# Shaping a nanobody against glutamyl-tRNA synthetase

The target is glutamyl-tRNA synthetase from Bacillales, the enzyme that attaches glutamate to its tRNA. The sequence used here may represent a single domain.

Target sequence: MNFGAEIVEMSDLFFRAEVNYDEEAKEVLAGEQVPEVLNAFLAEIDKLEEFRADGIKAAVKAIQKGTGHKGQKLFMPIRAAATGQTHGPDLMLAMELIGREKVMERVQKLLG

Starting nanobody: QVQLQESGGGLVEAGGSLRLSCLGSGLVSSILIYGWFRQAPGKEREFVASIIVSSGRTNYADSVKGRFTISRDNAKNTVYLQMSSLKPEDTAVYYCAGKSRSGDPVWGQGTQVTVSS

Co-folded model of the target and the binder:
Amino acid sequence: MNFGAEIVEMSDLFFRAEVNYDEEAKEVLAGEQVPEVLNAFLAEIDKLEEFRADGIKAAVKAIQKGTGHKGQKLFMPIRAAATGQTHGPDLMLAMELIGREKVMERVQKLLG
Amino acid sequence: QVQLQESGGGLVEAGGSLRLSCLGSGLVSSILIYGWFRQAPGKEREFVASIIVSSGRTNYADSVKGRFTISRDNAKNTVYLQMSSLKPEDTAVYYCAGKSRSGDPVWGQGTQVTVSS
């Protein structure tokens, strides 16, 4: 039974115009490394020829190489920014289904 | 460049069955995921079911699990919603939606389903 949480269904994320951030996602997005990670992420996904899961995965690896951030400190800000949650299915496929324009818009709004 | 048209709605008795169709035209090959949504009078549109084109993976709202089945016929560019064990609470306008990699989702115009008790 799921108390006190209104869980945005993962399929609904692909059809929504707006993203809602849960409390865990807000905490992740407050991390000191987050602006660097998200700015690097925007740059990498903007230059992808096609916005597909494999390409997005390669973009995230390029961020790790370029910034030195890895693991959850790299991955969680991206998940929280794109989906509003800190958990869920395959993030790279989820972003492909959300779409480049919407993912970039969500990230840009967070960077302010 | 993609258009979706729902059909198959109507009046059905509680406990009955109905199959909705969503016919796609235009650049349907660009659609990565299809969804069915519904909207009852005075309520917000809510998610019912979805299907990922490449994998066939489906997802359902808890309220319809076990009663509704989403499926897709590649050859006909048609997505179906098989509804069974229908309840008066299922009464709504049902919308088909499709999402490509870019842009906003494409929505159909809707088909009315009315379940009488």
């Amino acid at each position: 039974m799921n108390f006190g949480a209104e869980i945005v269904e993962m399929s609904d994320l692909f059809f929504r115009a707006e993203v809602n951030y849960d409390e865990e996602a807000k905490e992740v997005l407050a991390g000191e490394q987050v602006p660097e990670v998200l700015n690097a992420f925007l740059a990498e996904i903007d230059k992808l020829e096609e916005f597909r899961a494999d390409g997005i995965k390669a973009a995230v690896k390029a961020i790790q190489k370029g910034t030195g951030h890895k693991g959850q400190k790299l991955f969680m800000p991206i998940r929280a920014a794109a989906t509003g949650q800190t958990h869920g299915p395959d993030l790279m496929l989820a972003m492909e289904l959300i779409g480049r324009e919407k993912v970039m818009e969500r990230v840009q709004k967070l960077l302010g | 460049q993609v258009q979706l048209q729902e059909s198959g709605g109507g009046l059905v008795e509680a406990g009955g069955s109905l199959r909705l169709s969503c016919l796609g035209s235009g650049l349907v090959s660009s659609i990565l995921i299809y969804g069915w949504f519904r909207q009852a009078p005075g309520k917000e549109r809510e998610f019912v079911a979805s299907i990922i084109v490449s994998s066939g993976r489906t997802n359902y709202a808890d309220s319809v699990k076990g009663r509704f089945t989403i499926s897709r016929d590649n050859a006909k560019n048609t997505v179906y919603l098989q509804m069974s064990s229908l309840k008066p609470e299922d009464t709504a306008v049902y919308y088909c939606a499709g999402k490509s990699r870019s842009g906003d989702p494409v929505w159909g115009q809707g088909t009315q389903v009315t379940v009488s008790s």

The site is largely helical, with hydrophobic F14, F15 and L97 alongside charged R52, E96 and K102. Residues are numbered sequentially along each chain, not by an antibody scheme. All structures and binding effects below are predicted by computer; none is measured.

Each design is built from, and compared with, the best so far, called the incumbent. Substitutions are always in the nanobody, mostly described by their binding loop: CDR1, CDR2 or CDR3.

## 1. G35F

What does G35F do in CDR1? The design comes out behind in the prediction. Glycine only grazes target F15, and with phenylalanine the model finds no reliable pose. The ring may not fit the starting arrangement, but no contacts are available to confirm that.

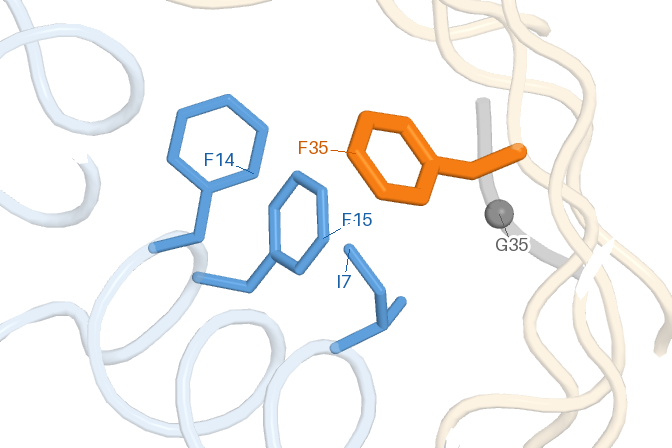
G35F near target I7, F14 and F15, with the old side chain gray, the new one orange and target residues blue. Throughout, dashed lines are the polar contacts of just the one model drawn; a bond that most other predictions lack is treated as absent in the text.

## 2. L32F, Y34L, R101P

How do L32F and Y34L in CDR1 fare with R101P in CDR3? They come out behind, with no dependable predicted pose. Binder L32 rests on target E96 and L97, while binder Y34 brushes target F15. Proline cannot reproduce binder R101's salt bridge to target E96 or its hydrogen bond to the target F51 backbone, though any of the substitutions could be responsible.

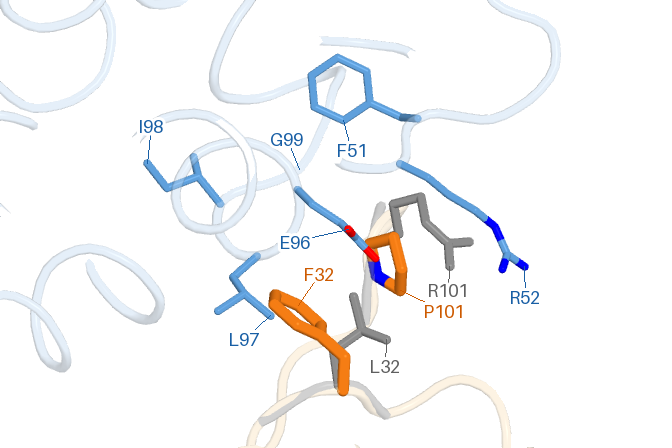
R101P and L32F laid onto the earlier pose, near target F51, R52, E96 and L97.

## 3. L32N

What follows from L32N in CDR1? The prediction puts it behind the incumbent. Asparagine is close to leucine in size but polar, so it plausibly makes a poorer partner for target L97. Its own contacts are unknown because the placement is uncertain.

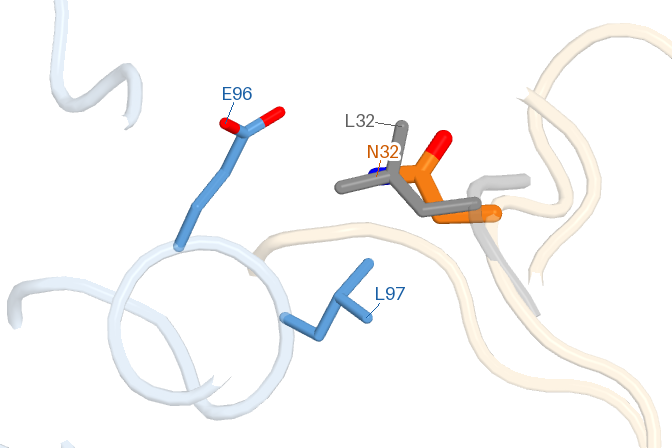
L32N beside target E96 and L97.

## 4. G98F

How does G98F in CDR3 compare? It comes out behind in the prediction. This glycine also lies at the edge of target F15. A ring might crowd the interface or disturb the loop's backbone, and without a trustworthy pose the two cannot be distinguished.

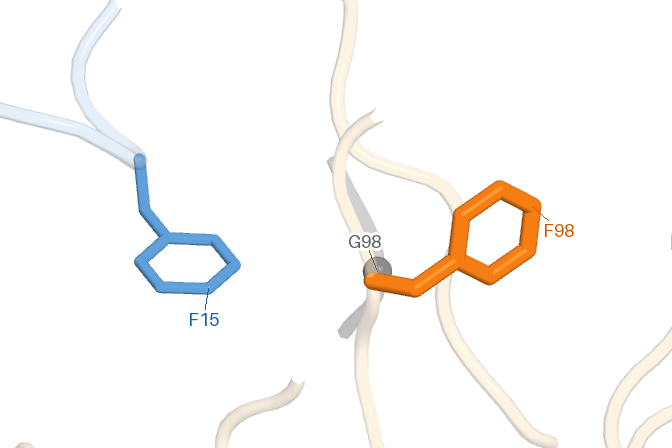
G98F beside target F15.

## 5. R101N, D104N, P105Q

What happens when CDR3 takes R101N, D104N and P105Q? The design falls behind, and its predicted docking is unsettled. Neutral amides replace the charges that pair binder R101 with target E96 and binder D104 with target K102. Proline's packing against target F15 is given up too, so no single loss can be blamed.

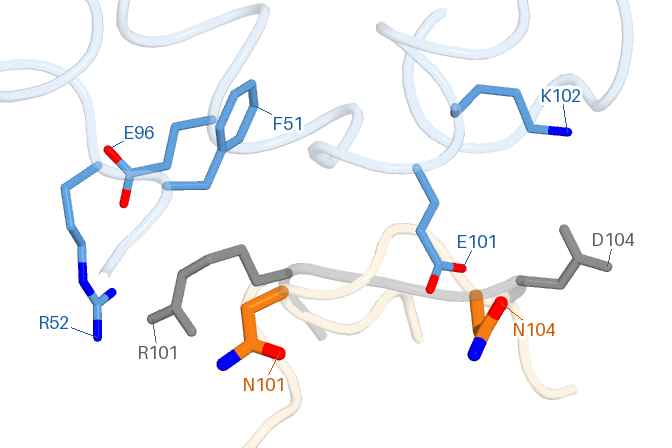
R101N and D104N near target F51, R52, E96, E101 and K102.

## 6. G35Q, N59D

Where do G35Q in CDR1 and N59D in CDR2 leave the design? It comes out behind in the prediction, without a credible pose. Glutamine brings a polar group toward target F15. Aspartate puts a charge where asparagine hydrogen-bonds to target S11, and either change could be costly.

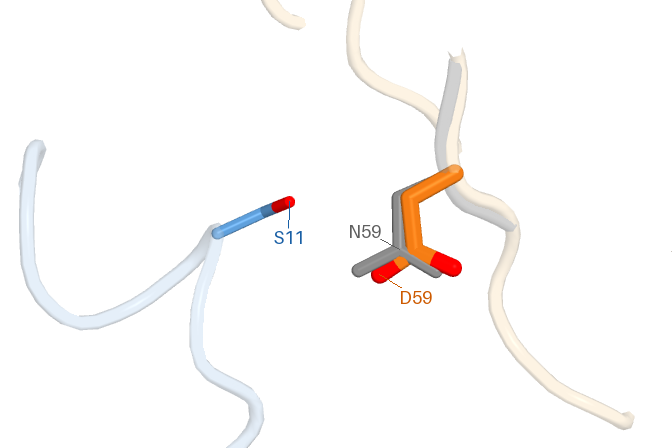
N59D laid onto the earlier pose, beside target S11.

## 7. L32V, G35S, G103Q

What comes of L32V and G35S in CDR1 with G103Q in CDR3? The design is about level in the prediction, and the incumbent stays. Valine keeps only a light touch on target L97, serine packs against target F15, and glutamine loses glycine's faint contact with target E101.

Elsewhere, binder I52 and K99 gain packing on target V8 and F14 respectively, and binder S102 forms a backbone hydrogen bond with target L97. However, binder N59 lets go of target S11, and binder R101 of target F51. The gains and losses appear to cancel.

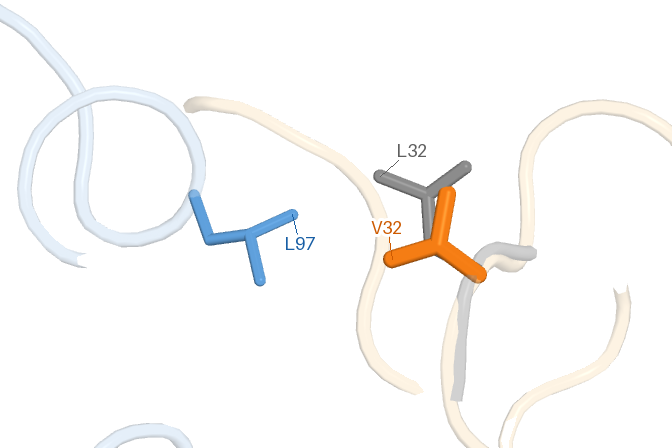
L32V beside target L97, with the old binder laid onto the new pose.

## 8. G35E, N59T, P105L

How do G35E, N59T and P105L, one in each loop, perform? Together they come out behind in the prediction. Glutamate brings a charge toward target F15, threonine shortens the side chain that reaches target S11, and leucine removes proline's rigidity against target F15. The model cannot place the binder firmly, leaving the cause open.

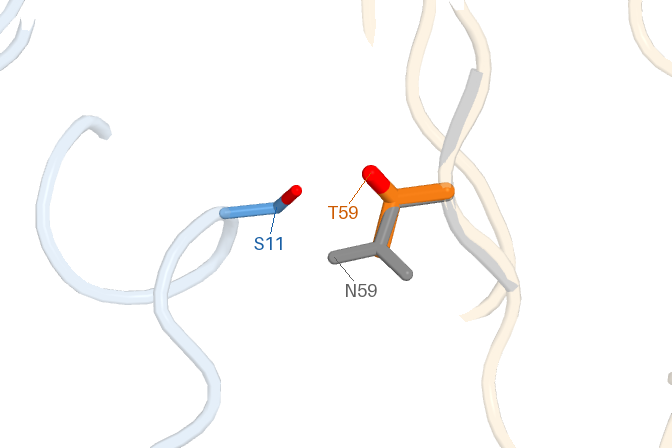
N59T laid onto the earlier pose, beside target S11.

## 9. N59I, A97V, P105R

What is the effect of N59I in CDR2 with A97V and P105R in CDR3? The prediction leaves this design behind, with no convincing pose. Isoleucine's side chain cannot hydrogen-bond to target S11. Binder A97 and P105 both lie against target F15, where extra bulk or charge may be awkward.

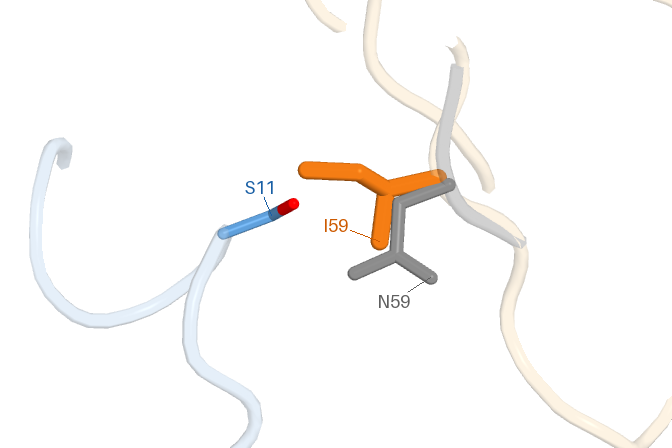
N59I laid onto the earlier pose, beside target S11.

## 10. L32Y, R101N, D104Y

How does L32Y in CDR1 combine with R101N and D104Y in CDR3? The design comes out behind in the prediction. A larger ring replaces the leucine on target L97, and the charged partners of target E96 and K102 disappear. Losing those salt bridges is a possible cause, but the pose is too doubtful to tell.

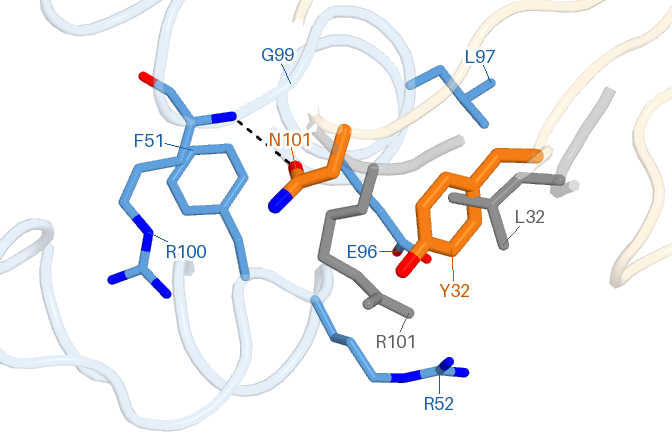
R101N and L32Y near target F51, R52, E96 and L97.

## 11. I33Y, P105F

What do I33Y in CDR1 and P105F in CDR3 bring? They come out behind, and no clear predicted pose emerges. Binder I33 nestles against target F14, F15 and L97, and binder P105 also meets target F15. Two added rings may overfill this patch.

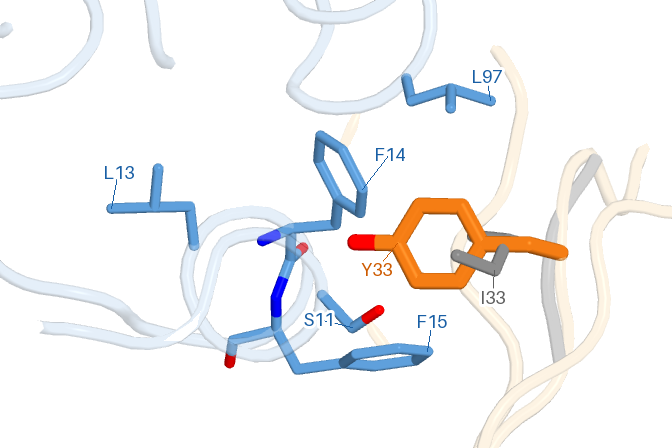
I33Y laid onto the earlier pose, near target F14, F15 and L97.

## 12. R101F

How does R101F fare alone in CDR3? It falls behind in the prediction, with an unresolved pose. Arginine packs against target F51 and R52, hydrogen-bonds to the F51 backbone and pairs with target E96. Phenylalanine could offer only packing, which suggests that the polar interactions outweigh any repulsion from target R52.

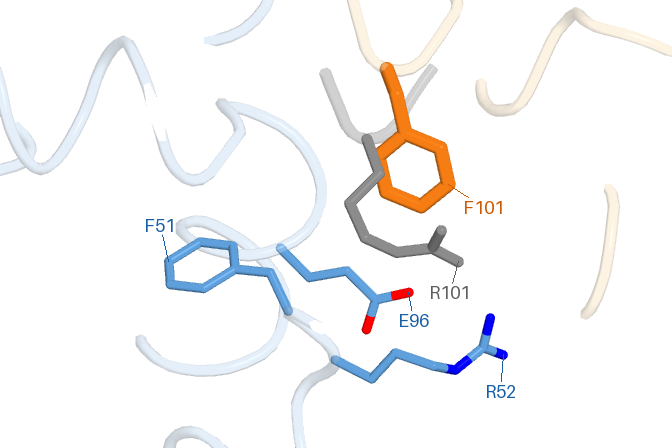
R101F near target F51, R52 and E96.

## 13. L32A, S102D

What results from L32A in CDR1 with S102D in CDR3? The design comes out ahead in the prediction and becomes the incumbent. Alanine retains just a slight contact with target L97. Where serine has no lasting contact, aspartate hydrogen-bonds to the backbone of target R100, near the start of a helix, where exposed backbone NH groups typically welcome a carboxylate.

Binder R101 leaves target F51, packs against target E96 and gains a backbone hydrogen bond with target G99. The aspartate is an appealing explanation, but neither substitution is tested alone.

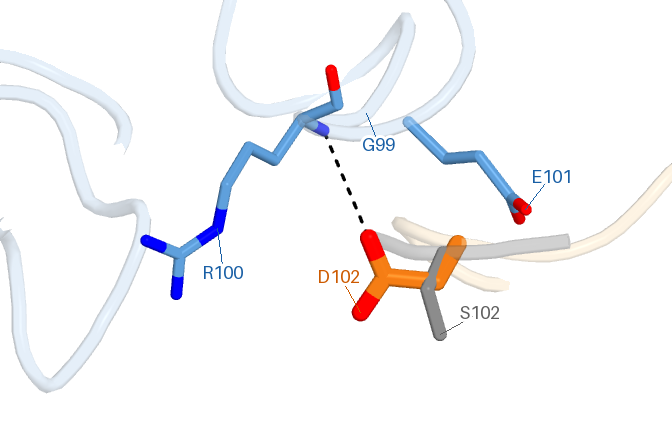
S102D near target G99, R100 and E101.

## 14. G35W, R101H

With A32 and D102 carried forward, how do G35W in CDR1 and R101H in CDR3 compare? They come out far behind in the prediction, lacking a reliable pose. Tryptophan adds great bulk beside target F15. Histidine, shorter than arginine and mostly neutral, is unlikely to keep the salt bridge to target E96.

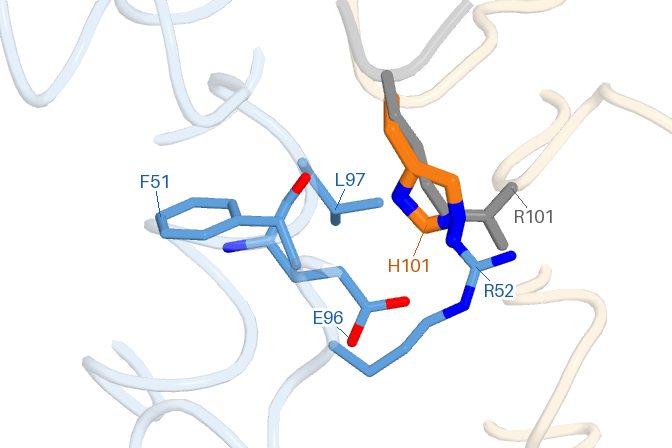
R101H near target F51, R52, E96 and L97.

## 15. I33R, D104Q

What happens with I33R in CDR1 and D104Q in CDR3? The prediction places the design far behind. Arginine puts a charge where isoleucine lies on target F14 and F15, and glutamine gives up the charge that pairs with target K102. Both seem chemically unfavorable, though the model offers no firm pose to inspect.

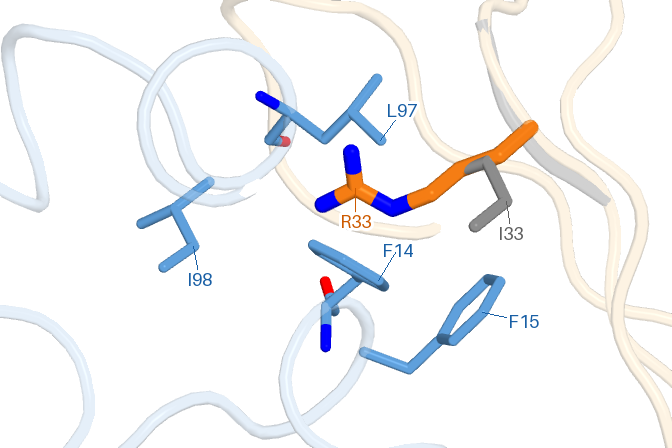
I33R laid onto the earlier pose, near target F14, F15, L97 and I98.

## 16. G35W

What does G35W in CDR1 do by itself? It comes out far behind in the prediction, so the histidine of design 14 is not needed for a large setback. Glycine's light contact with target F15 gives way to an uncertain placement. The incumbent's arrangement may not accommodate tryptophan.

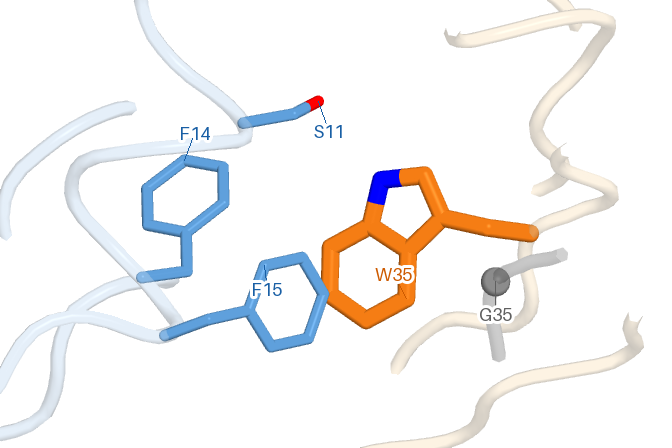
G35W near target S11, F14 and F15.

## 17. S54R, S55L, G103S

How do S54R and S55L in CDR2 fare with G103S in CDR3? The design comes out far ahead in the prediction and is the new incumbent. Neither original serine holds a steady contact. Arginine now forms a salt bridge with target E96, despite the nearby positive charge of target R52, and leucine finds a hydrophobic partner in target L93. The new S103 just brushes target K102.

The pose shifts. Binder R101 moves off target R52 and packs against target G99, losing its backbone hydrogen bond there. Binder D102 also packs on target G99 and gains a backbone hydrogen bond with target I98. The wider grip of CDR2 probably helps, although the three substitutions share the credit.

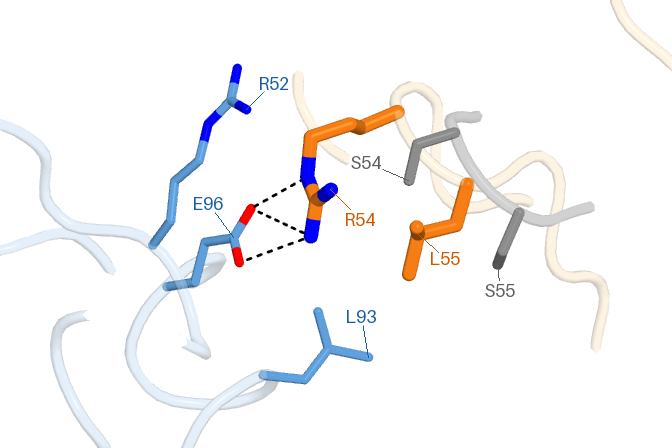
S54R and S55L near target R52, L93 and E96.

## 18. G35W

With R54, L55 and S103 carried forward, what does G35W in CDR1 do? It comes out far ahead in the prediction and becomes the incumbent. Where glycine scarcely meets target F15, tryptophan packs against target F14 and F15 and hydrogen-bonds to the backbone of target E9. Its indole suits both jobs, offering an aromatic face and an NH donor.

The pose shifts again. Binder I33 leaves the phenylalanines for target E9 and L97, and binder F47 moves from target S11 to M10. Only the substitutions of design 17 separate this design from design 16, so they presumably allow a pose with room for the ring.

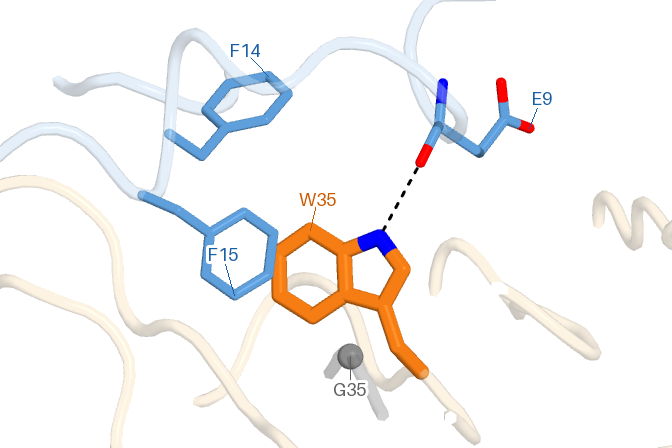
G35W near target E9, F14 and F15.

## The resulting nanobody

Design 18 is the best overall. It carries L32A, G35W, S54R, S55L, S102D and G103S, comes out far ahead of the start in the prediction, and has a confidently modelled interface.

Final sequence: QVQLQESGGGLVEAGGSLRLSCLGSGLVSSIAIYWWFRQAPGKEREFVASIIVRLGRTNYADSVKGRFTISRDNAKNTVYLQMSSLKPEDTAVYYCAGKSRDSDPVWGQGTQVTVSS

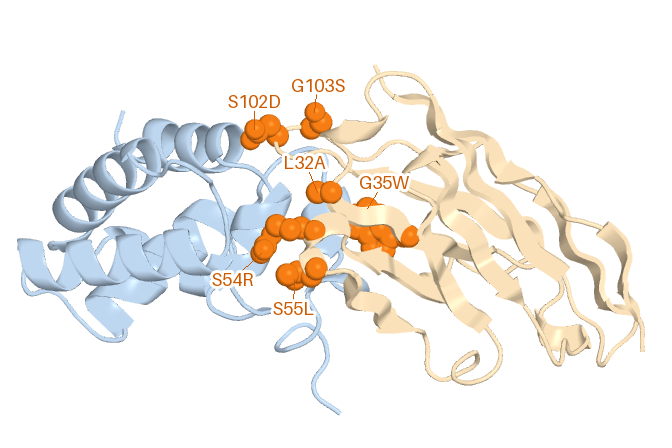
The final complex, with the target pale blue, the binder pale orange and side chains that differ from the start as orange spheres.

## What this target wants

The predictions favor aromatic and nonpolar cover for target F14 and F15, supplied by binder W35 and P105 with framework F37 and W107. Aliphatic side chains suit target L93 and L97, which binder I33, I52 and L55 cover between them.

Around this core, the predictions favor complementary charges: binder R54 and R101 for target E96, binder D104 for target K102, and binder R57 for target E9, which also takes a hydrogen bond from binder N59. The target backbone from L97 to K102 offers hydrogen bonds to binder K99 and D102.

In the backgrounds tested, the predictions disfavor asparagine at binder position 32 and phenylalanine at 35, 98 or 101. Every design that replaces binder I33, N59, R101, D104 or P105 also falls behind, though only R101 is changed alone. Bulk at binder position 35 depends on context: tryptophan is favored only once R54, L55 and S103 are in place.